# Mutating an antibody Fv against a bacterial BolA family regulator

The starting design is an antibody Fv that sits across a largely helical face of a bacterial BolA family transcriptional regulator, with its heavy chain reaching a neighboring strand. All structures are computer models, and binding effects are predicted from them rather than measured.

Target sequence: MYREPRGSVTRAGVNPEEMQKRIETAIPGASARVEGADRHFSAVVVAPAFEGRTRVEQHQMIYALFREEMASEEVHALALRTCTPAEREKETQNVAGHP

Starting design: VH: QVQLQQSGPGLVKPSGTLSLTCAVSGASITSGYLWSWVRQSPGRGLEWIGGILDAEDTYYSPSLKSRVTMSVDQPKNQFSLHLTSVTAADTAVYYCARLTQATGYWGQGTLVTVSS VL: DIQLTQSPSSLSVSVGDRVTITCRASQAINDNLAWYQQKPGKAPKLLLYAADKLKSGVPSRFSGSGSGTDFTLTISSLQPEDFATYYCQHDGSRYFFGGGTKVEIK

Predicted structure:
Amino acid sequence: MYREPRGSVTRAGVNPEEMQKRIETAIPGASARVEGADRHFSAVVVAPAFEGRTRVEQHQMIYALFREEMASEEVHALALRTCTPAEREKETQNVAGHP
Amino acid sequence: QVQLQQSGPGLVKPSGTLSLTCAVSGASITSGYLWSWVRQSPGRGLEWIGGILDAEDTYYSPSLKSRVTMSVDQPKNQFSLHLTSVTAADTAVYYCARLTQATGYWGQGTLVTVSS
Amino acid sequence: DIQLTQSPSSLSVSVGDRVTITCRASQAINDNLAWYQQKPGKAPKLLLYAADKLKSGVPSRFSGSGSGTDFTLTISSLQPEDFATYYCQHDGSRYFFGGGTKVEIK
């Protein structure tokens, strides 16, 4: 009979690495950086899948991945920054091109 | 715990402006959530008015967008509703809310009456 | 924009009855649907999210089903505290509510 070693996480643990993996697995082409602890997290997500979507729609795509943890308060706060690759490139060009 | 506390006058004259403020504790209004206003009048049920995302992006119901603005006072962690050119049809209980896909935090509600 | 049509608009029922409320979306919304309960003088209370997931503390007599465009809230055996108005809500882009279903004592 298989037994979990002492120190293994046997229940859903919410941590930045697992959250990043969940986002990048579920959203095609996504690059995510997640930081935080103690039920308070932030994420920056860049994905081509966000093209043609409003900012609210982009955020809801990410929140949908964490519905259970938000319902249980394991994720108490999840601050989001989302953009498409084109939006990120445009912001870089606008800053560099300032008159 | 996230808590939403509303303030603002409960009586507005026709053609005037309805103005309400929601003070948020337990969460930052720049947290990536859509901070919303919802109203409820007899015979209409719940009506989402609009919301503001990250203190800058606004989303308004198509039926109200010509008369609605929303704003944020970020130092006070508050967001506000302004509805212009009000008529008796705008008489309702107004709620602020954070309506995420697995949680719903609501203010206490404010009855606003539009009457001469 | 997404429109939600609830039916029926009201029900007259007795304690112990099975109650079924439907919500139809004007276009597919996957499982981005919530159900709320509201009692007079109170803010709405979330019952279900993601079409069929019970919020913590909600009794198991409440259940939800559906995906896409057609959704159902069921109360398997109505209790006295369940007389209220029920709303469906789309939460996938902006927030829209159905017209509500008032569940009243017969």
């Amino acid at each position: 009979m298989y037994r979990e070693p002492r120190g293994s996480v046997t229940r859903a643990g919410v941590n930045p690495e697992e959250m990043q993996k969940r986002i990048e697995t579920a959203i095609p082409g996504a690059s995510a950086r997640v930081e935080g602890a103690d039920r308070h997290f932030s994420a920056v997500v860049v994905a081509p899948a966000f093209e043609g979507r409003t900012r609210v729609e982009q955020h809801q795509m990410i929140y949908a991945l964490f519905r259970e943890e938000m319902a249980s308060e394991e994720v108490h706060a999840l601050a989001l920054r989302t953009c498409t690759p084109a939006e990120r490139e445009k912001e870089t060009q606008n800053v560099a091109g300032h008159p | 715990q996230v808590q939403l506390q509303q303030s603002g006058p409960g009586l507005v004259k026709p053609s005037g402006t309805l103005s309400l403020t929601c003070a948020v504790s337990g969460a930052s209004i720049t947290s990536g959530y859509l901070w919303s206003w919802v109203r409820q009048s007899p015979g209409r049920g719940l009506e989402w008015i609009g919301g503001i995302l990250d203190a800058e992006d606004t989303y308004y119901s198509p039926s109200l967008k010509s008369r609605v603005t929303m704003s944020v006072d970020q130092p006070k962690n508050q967001f506000s509703l302004h509805l212009t050119s009000v008529t008796a049809a705008d008489t309702a209980v107004y709620y602020c809310a954070r309506l995420t896909q697995a949680t719903g935090y609501w203010g206490q509600g404010t009855l606003v009456t539009v009457s001469s | 924009d997404i429109q939600l049509t609830q039916s029926p608009s009201s029900l007259s029922v007795s304690v112990g009855d099975r109650v079924t409320i439907t919500c139809r979306a004007s276009q597919a919304i996957n499982d981005n649907l919530a159900w709320y309960q509201q009692k007079p003088g109170k803010a709405p209370k979330l019952l279900l999210y993601a079409a069929d997931k019970l919020k913590s503390g909600v009794p198991s007599r409440f259940s939800g089903s559906g995906s896409g465009t057609d959704f159902t809230l069921t109360i398997s055996s109505l209790q006295p505290e369940d007389f209220a108005t029920y709303y469906c809500q789309h939460d996938g882009s902006r927030y829209f509510f159905g017209g509500g279903t008032k569940v009243e004592i017969k």

Binder residues are marked HC (heavy chain) or LC (light chain), and unmarked residues belong to the target. Numbering is sequential along each chain.

In CDR-H1, HC Y33 lies against Y63 and M70, while the loop's backbone makes hydrogen bonds to the target. CDR-H2 covers T54, R55, V56 and H59, and CDR-H3 rests on A64, R67, M70 and A71. The light chain adds polar contacts, including a salt bridge from LC D31 to R67 and a hydrogen bond from LC Y95 to Q60. Each variant is compared with the baseline, the best design so far, which is initially this one.

## HC Y33S and HC Y59N

The predicted affinity conferred by HC Y33S and HC Y59N trails far behind the baseline's. HC Y33 covers Y63 and M70, HC Y59 covers T54 and V56, and both hydrogen-bond to target backbone. Small polar replacements probably lack the necessary reach and surface, although the variant cannot be placed reliably on the target.

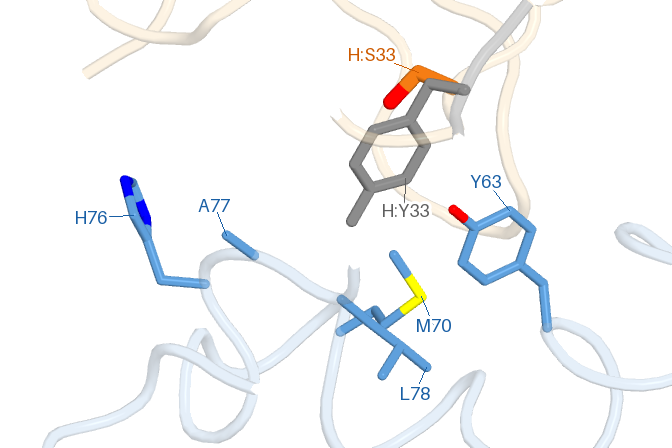
HC Y33S near target Y63, M70 and L78, with the old side chain gray, the new one orange and target residues blue. The close-ups each come from a single predicted structure, whose polar contacts are dashed; the text counts only contacts that most of the models share.

## HC Q101K and LC D31L

In the HC Q101K, LC D31L variant, predicted recognition is much poorer. Both original residues meet R67, HC Q101 through packing and LC D31 through its charge. The new arrangement is uncertain, but adding a positive charge while removing a negative one plausibly disfavors this arginine.

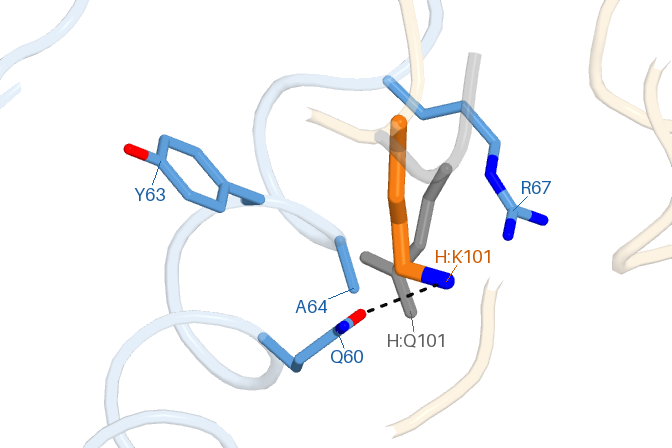
HC Q101K beside target Q60, Y63, A64 and R67.

## LC Y49D and LC G92D

The LC Y49D, LC G92D variant is expected to bind far less avidly. Framework residue LC Y49 lies against R67 and A71 and hydrogen-bonds to E68, while LC G92 grazes E57 and Q60. No dependable complex emerges, though both aspartates could face repulsion from these glutamates.

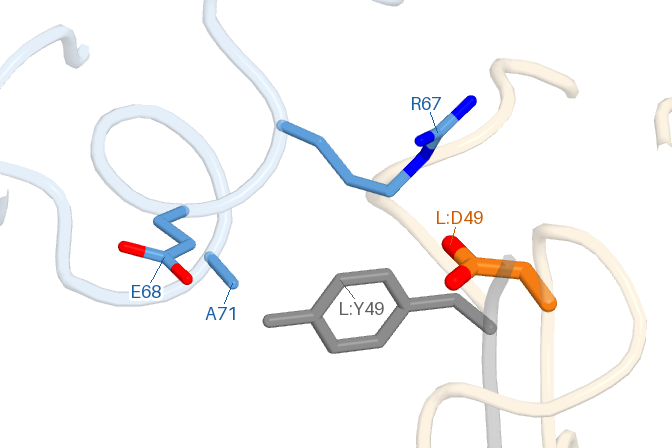
LC Y49D beside target R67, E68 and A71.

## HC Y33H and HC L53R

Modelled binding after HC Y33H and HC L53R is much weaker. Histidine offers Y63 and M70 a smaller ring, and arginine puts a positive charge where leucine fits against R55, V56 and H59. Either could hurt, but the new contacts remain unresolved.

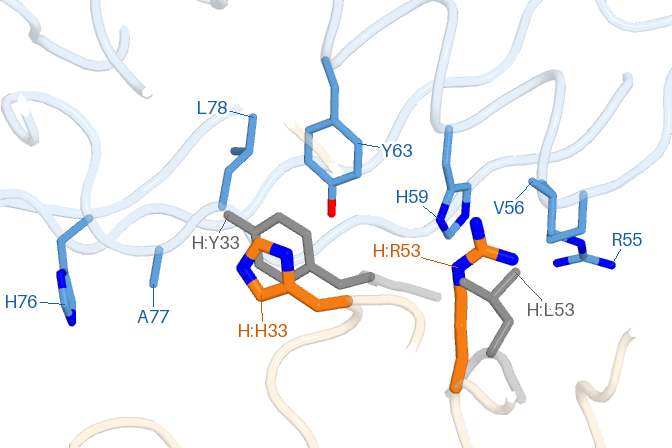
HC Y33H and HC L53R, overlaid on the baseline's pose, near target R55, V56, H59 and Y63.

## HC Y33L and HC D57E

Consider HC Y33L with HC D57E, a pair predicted to worsen binding. Leucine still touches Y63 and M70 but cannot make tyrosine's hydrogen bond to the L78 backbone. The longer HC E57 rests against R55 without the original salt bridge. HC Q101 gains contact with Y63, apparently too little to offset these polar losses.

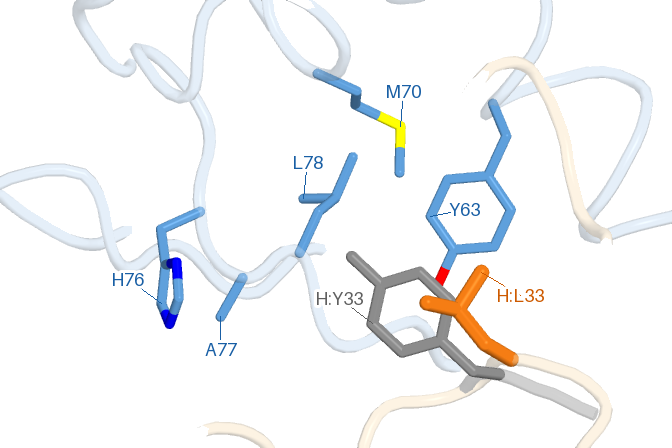
HC Y33L among target Y63, M70 and L78.

## HC A102L and LC D31P

HC A102L and LC D31P render the binder far less potent in the prediction. Leucine may crowd the space that alanine occupies against R67 and A71, while proline removes the charge paired with R67 and constrains CDR-L1. Without a trustworthy bound structure, both explanations are tentative.

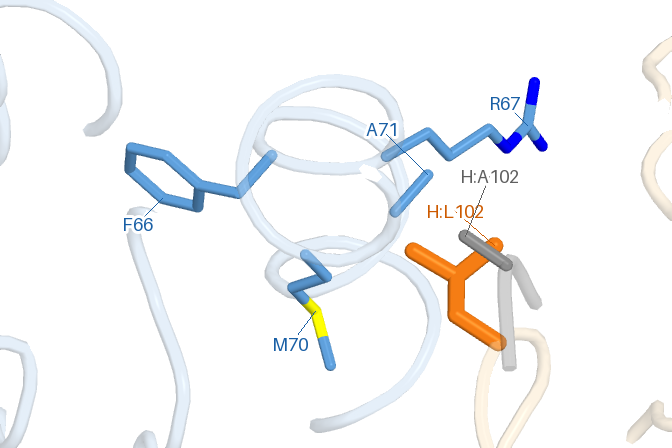
HC A102L beside target R67, M70 and A71.

## HC S31Y and HC T100I

The computed affinity conferred by HC S31Y and HC T100I falls far below the baseline's. HC S31 bonds through its backbone to Y63 and L80, and HC T100 touches M70. Larger side chains might disturb this close approach, although the variant's position is undetermined.

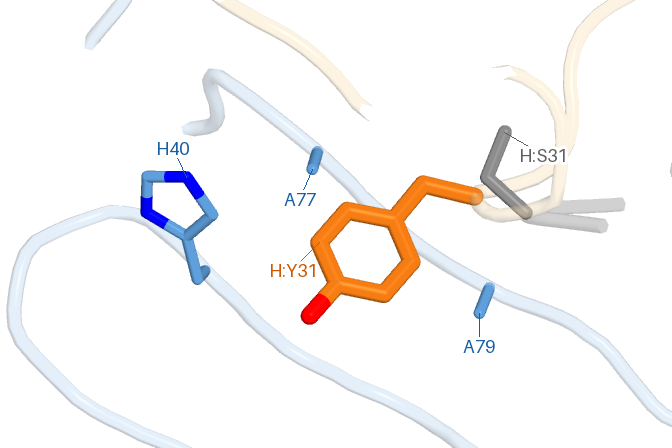
HC S31Y near target H40, A77 and A79.

## HC G32L and LC G92E

With HC G32L and LC G92E, modelled recognition is much poorer. The HC G32 backbone hydrogen-bonds to H59 and Y63, and LC G92 sits near E57. Losing glycine's conformational freedom or bringing like charges together could be responsible, but the model settles on no clear arrangement.

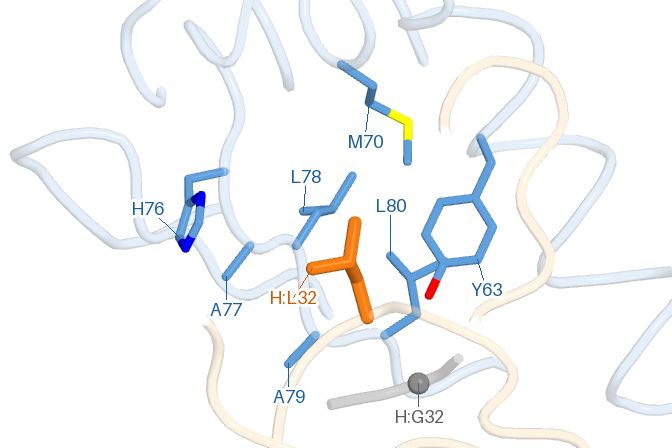
HC G32L near target Y63, M70 and H76 through L80.

## HC G26S and HC Y59W

The HC G26S, HC Y59W variant is predicted to bind far less avidly. Serine may alter the backbone that bonds to H76, while tryptophan adds bulk beside T54 and lacks the hydroxyl that reaches the V56 backbone. Where the new residues would lie is unclear.

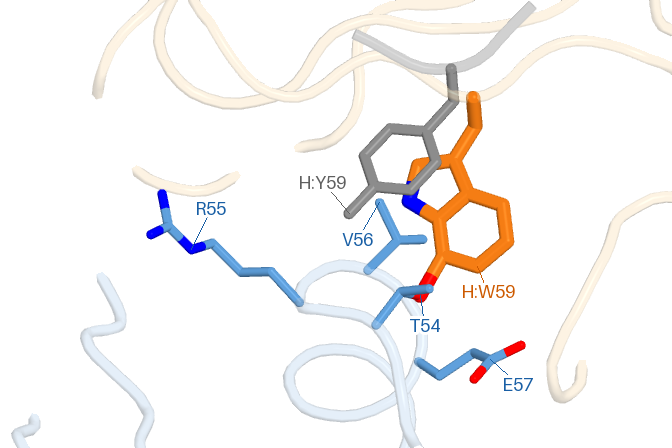
HC Y59W beside target T54, R55, V56 and E57.

## HC Q101L and LC D31S

Predicted binding after HC Q101L and LC D31S is much weaker. Leucine cannot reproduce glutamine's hydrogen bond to the A64 backbone, and serine cannot form a salt bridge with R67. These losses are plausible causes, though there is no reliable complex to inspect.

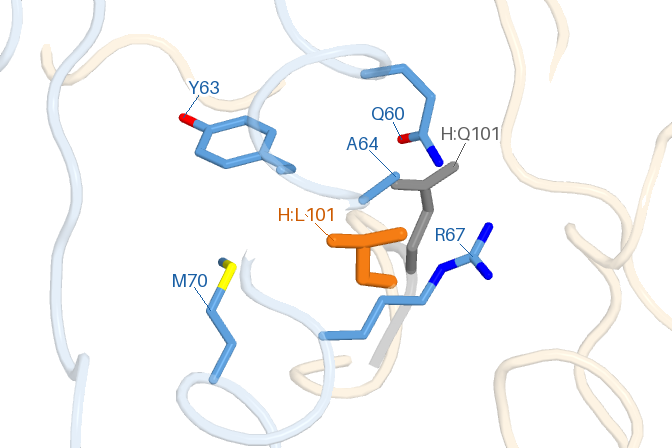
HC Q101L among target Q60, Y63, A64 and R67.

## HC A102L and LC D91Y

Consider HC A102L with LC D91Y, which is expected to worsen binding greatly. Both enlarge a side chain, one against R67 and A71 and the other at the fringe of Q60. The geometry is again uncertain, and crowding by HC L102 remains a suspicion because another mutation accompanies it here too.

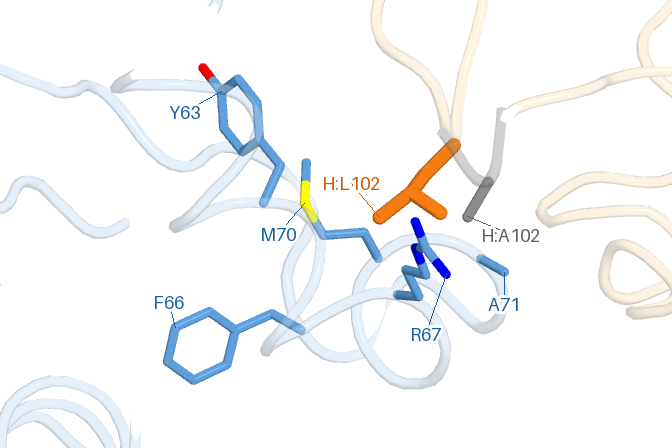
HC A102L near target Y63, F66, R67 and A71.

## LC D31W and LC G92T

LC D31W and LC G92T leave the binder's predicted potency about the same. Tryptophan only brushes R67, giving up the salt bridge, and threonine grazes E57. HC G32 and HC Y59 lose hydrogen bonds, while HC S31 gains one to L78 and HC Y33 gains bonds to Y63 and H76. These gains may compensate, suggesting that the salt bridge is not indispensable. The starting design remains the baseline.

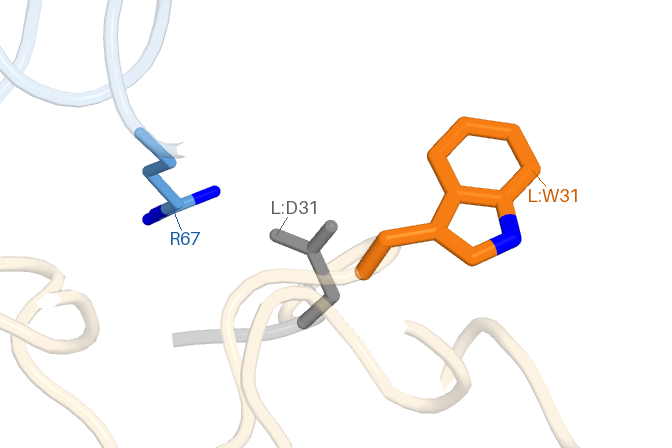
LC D31W beside target R67.

## HC L53Y and HC D54N

The affinity computed for HC L53Y with HC D54N trails the baseline's by a wide margin. A rigid ring may fit poorly in leucine's place against R55, V56 and H59. HC D54 has only marginal contact with H59 and L80, and with the variant's placement in doubt, its role is unexplained.

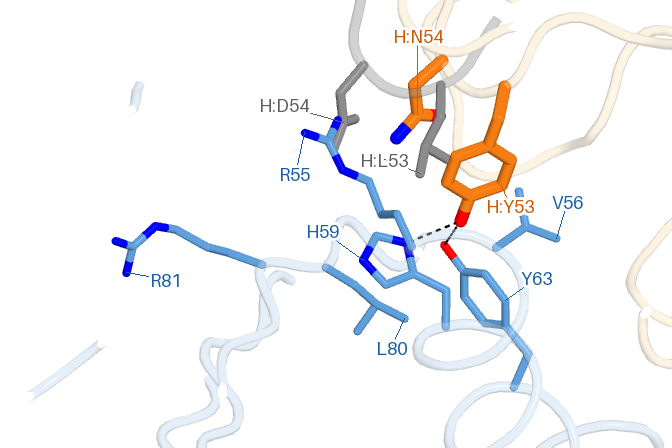
HC L53Y and HC D54N near target R55, V56, H59 and L80.

## LC D91N and LC R94Y

In the LC D91N, LC R94Y variant, predicted recognition is greatly improved. LC R94 has no stable target contact, whereas LC Y94 hydrogen-bonds to T54 and lies against V56. Tyrosine seems well suited here, offering a hydroxyl to the threonine and a ring to the valine. LC D91 hardly reaches Q60, but the backbones of LC N91 and LC S93 now bond to it.

Elsewhere, LC K55 gains contact with A71, HC Y59 loses its bond to V56, and packing fades between LC A50 and R67 and between LC S93 and E57. Closer engagement of CDR-L3 probably outweighs these losses, though neither mutation can be credited alone. Both enter the new baseline.

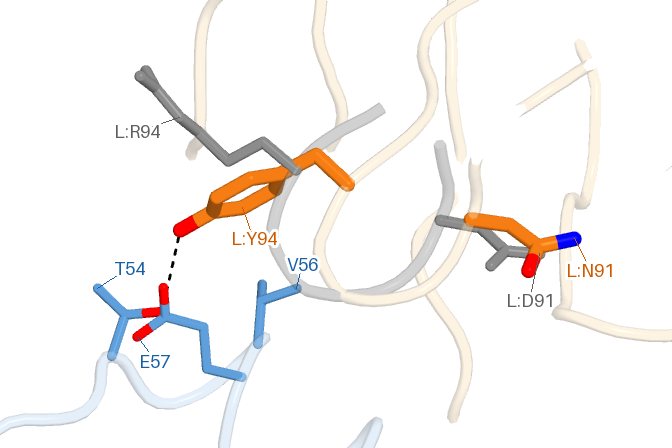
LC R94Y and LC D91N with target T54, V56 and E57.

## HC Y33N and HC Y59N

The HC Y33N, HC Y59N variant is expected to bind far less avidly than the new baseline. There, HC Y33 nestles among Y63, M70 and A77 and hydrogen-bonds to the H76 and L78 backbones. Asparagine retains only the bond from its own backbone to Y63. HC N59 keeps V56 but loses T54, and HC Q101 loses A64. New hydrogen bonds to Q60 and E57 apparently cannot compensate.

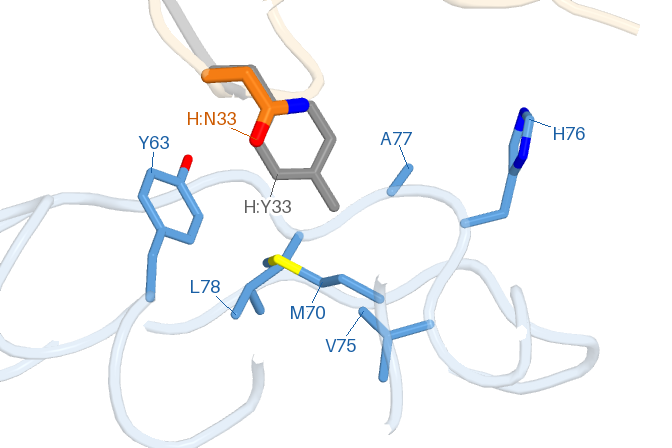
HC Y33N among target Y63, M70, H76, A77 and L78.

## HC Y33K and LC G92A

Computed binding after HC Y33K and LC G92A is much weaker. Lysine preserves only the M70 contact, and alanine brushes E57 where glycine brushed Q60. HC L34 also loses V56. A flexible, charged chain appears to be a poor substitute for tyrosine's ring and hydroxyl.

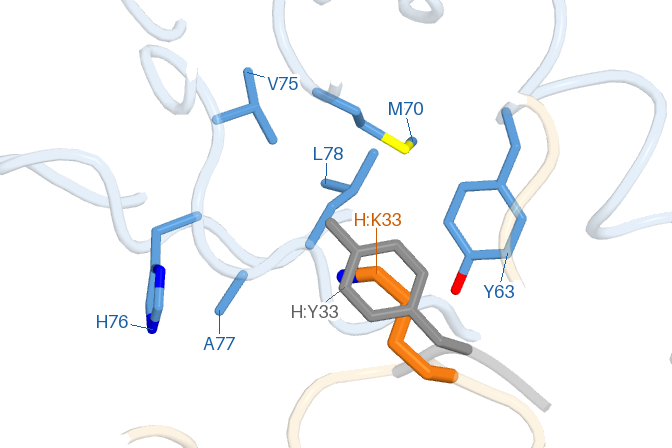
HC Y33K among target Y63, M70, H76, A77 and L78.

## HC T103V and LC A50W

Consider HC T103V with LC A50W, predicted to worsen binding sharply. HC T103 skims M70 and A71, and LC A50 skims R67. Such slight contacts do not explain the result, and the variant cannot be positioned with confidence, though tryptophan may simply lack room.

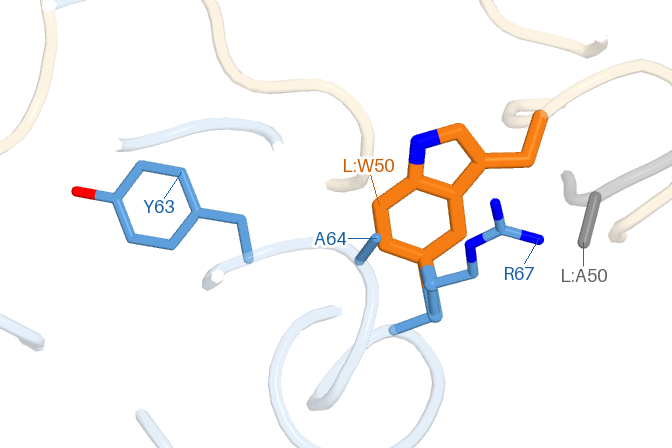
LC A50W near target Y63, A64 and R67.

## HC Y59S and LC Y49F

HC Y59S and LC Y49F render the binder more potent in the prediction. Serine keeps contact with V56 while releasing T54. Phenylalanine preserves the packing against R67, E68 and A71, where the tyrosine hydroxyl makes no hydrogen bond in the current baseline.

LC Y94 gains a hydrogen bond to E57, HC S31 meets A77, and HC Q101 trades packing against Q60 for Y63. Meanwhile, HC Y33 and HC Q101 lose their bonds to the L78 and A64 backbones, respectively. The benefit may come from this wider resettling and cannot be assigned to either mutation. Both are kept.

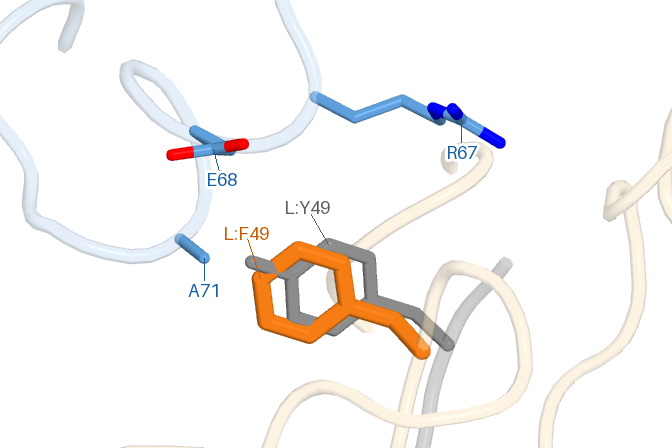
LC Y49F beside target R67, E68 and A71.

## The final design and what the target favors

The best design carries HC Y59S, LC Y49F, LC D91N and LC R94Y. It is predicted to bind far better than the starting design, with a confidently modelled interface.

Final design: VH: QVQLQQSGPGLVKPSGTLSLTCAVSGASITSGYLWSWVRQSPGRGLEWIGGILDAEDTSYSPSLKSRVTMSVDQPKNQFSLHLTSVTAADTAVYYCARLTQATGYWGQGTLVTVSS VL: DIQLTQSPSSLSVSVGDRVTITCRASQAINDNLAWYQQKPGKAPKLLLFAADKLKSGVPSRFSGSGSGTDFTLTISSLQPEDFATYYCQHNGSYYFFGGGTKVEIK

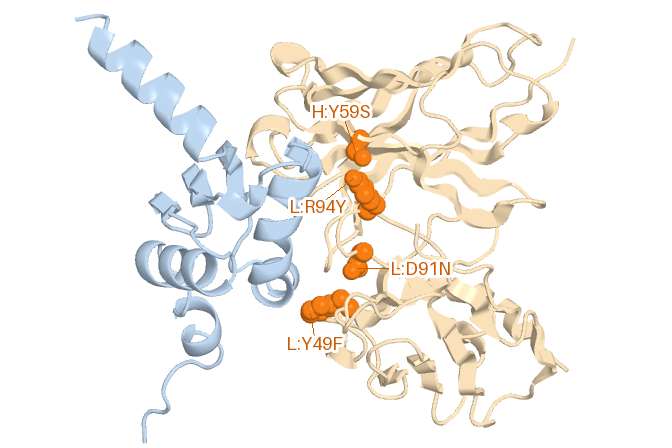
The final complex, with the target pale blue, the binder pale orange and side chains that differ from the start as orange spheres.

The predictions favor tyrosine at HC 33, with its ring among Y63, M70 and A77 and its hydroxyl reaching target backbone. Every variant replacing it fares worse, although each also carries another mutation. Around R55 and V56, they favor keeping the leucines at HC 34 and HC 53. In CDR-L3, they favor LC N91 together with LC Y94, which engages the T54 to E57 patch while the loop hydrogen-bonds to Q60. With that pair and LC F49 present, a small serine suffices at HC 59.

Around R67, the favored arrangement is an aromatic ring at LC 49, a neutral polar glutamine at HC 101, and polar partners in LC D31 and LC N32, though one variant gives up the aspartate at little predicted cost. The paired results caution against added bulk at HC 31, HC 32, HC 53, HC 102 and LC 50, and against placing positive charges beside R55 or R67 or negative charges beside E57 or E68.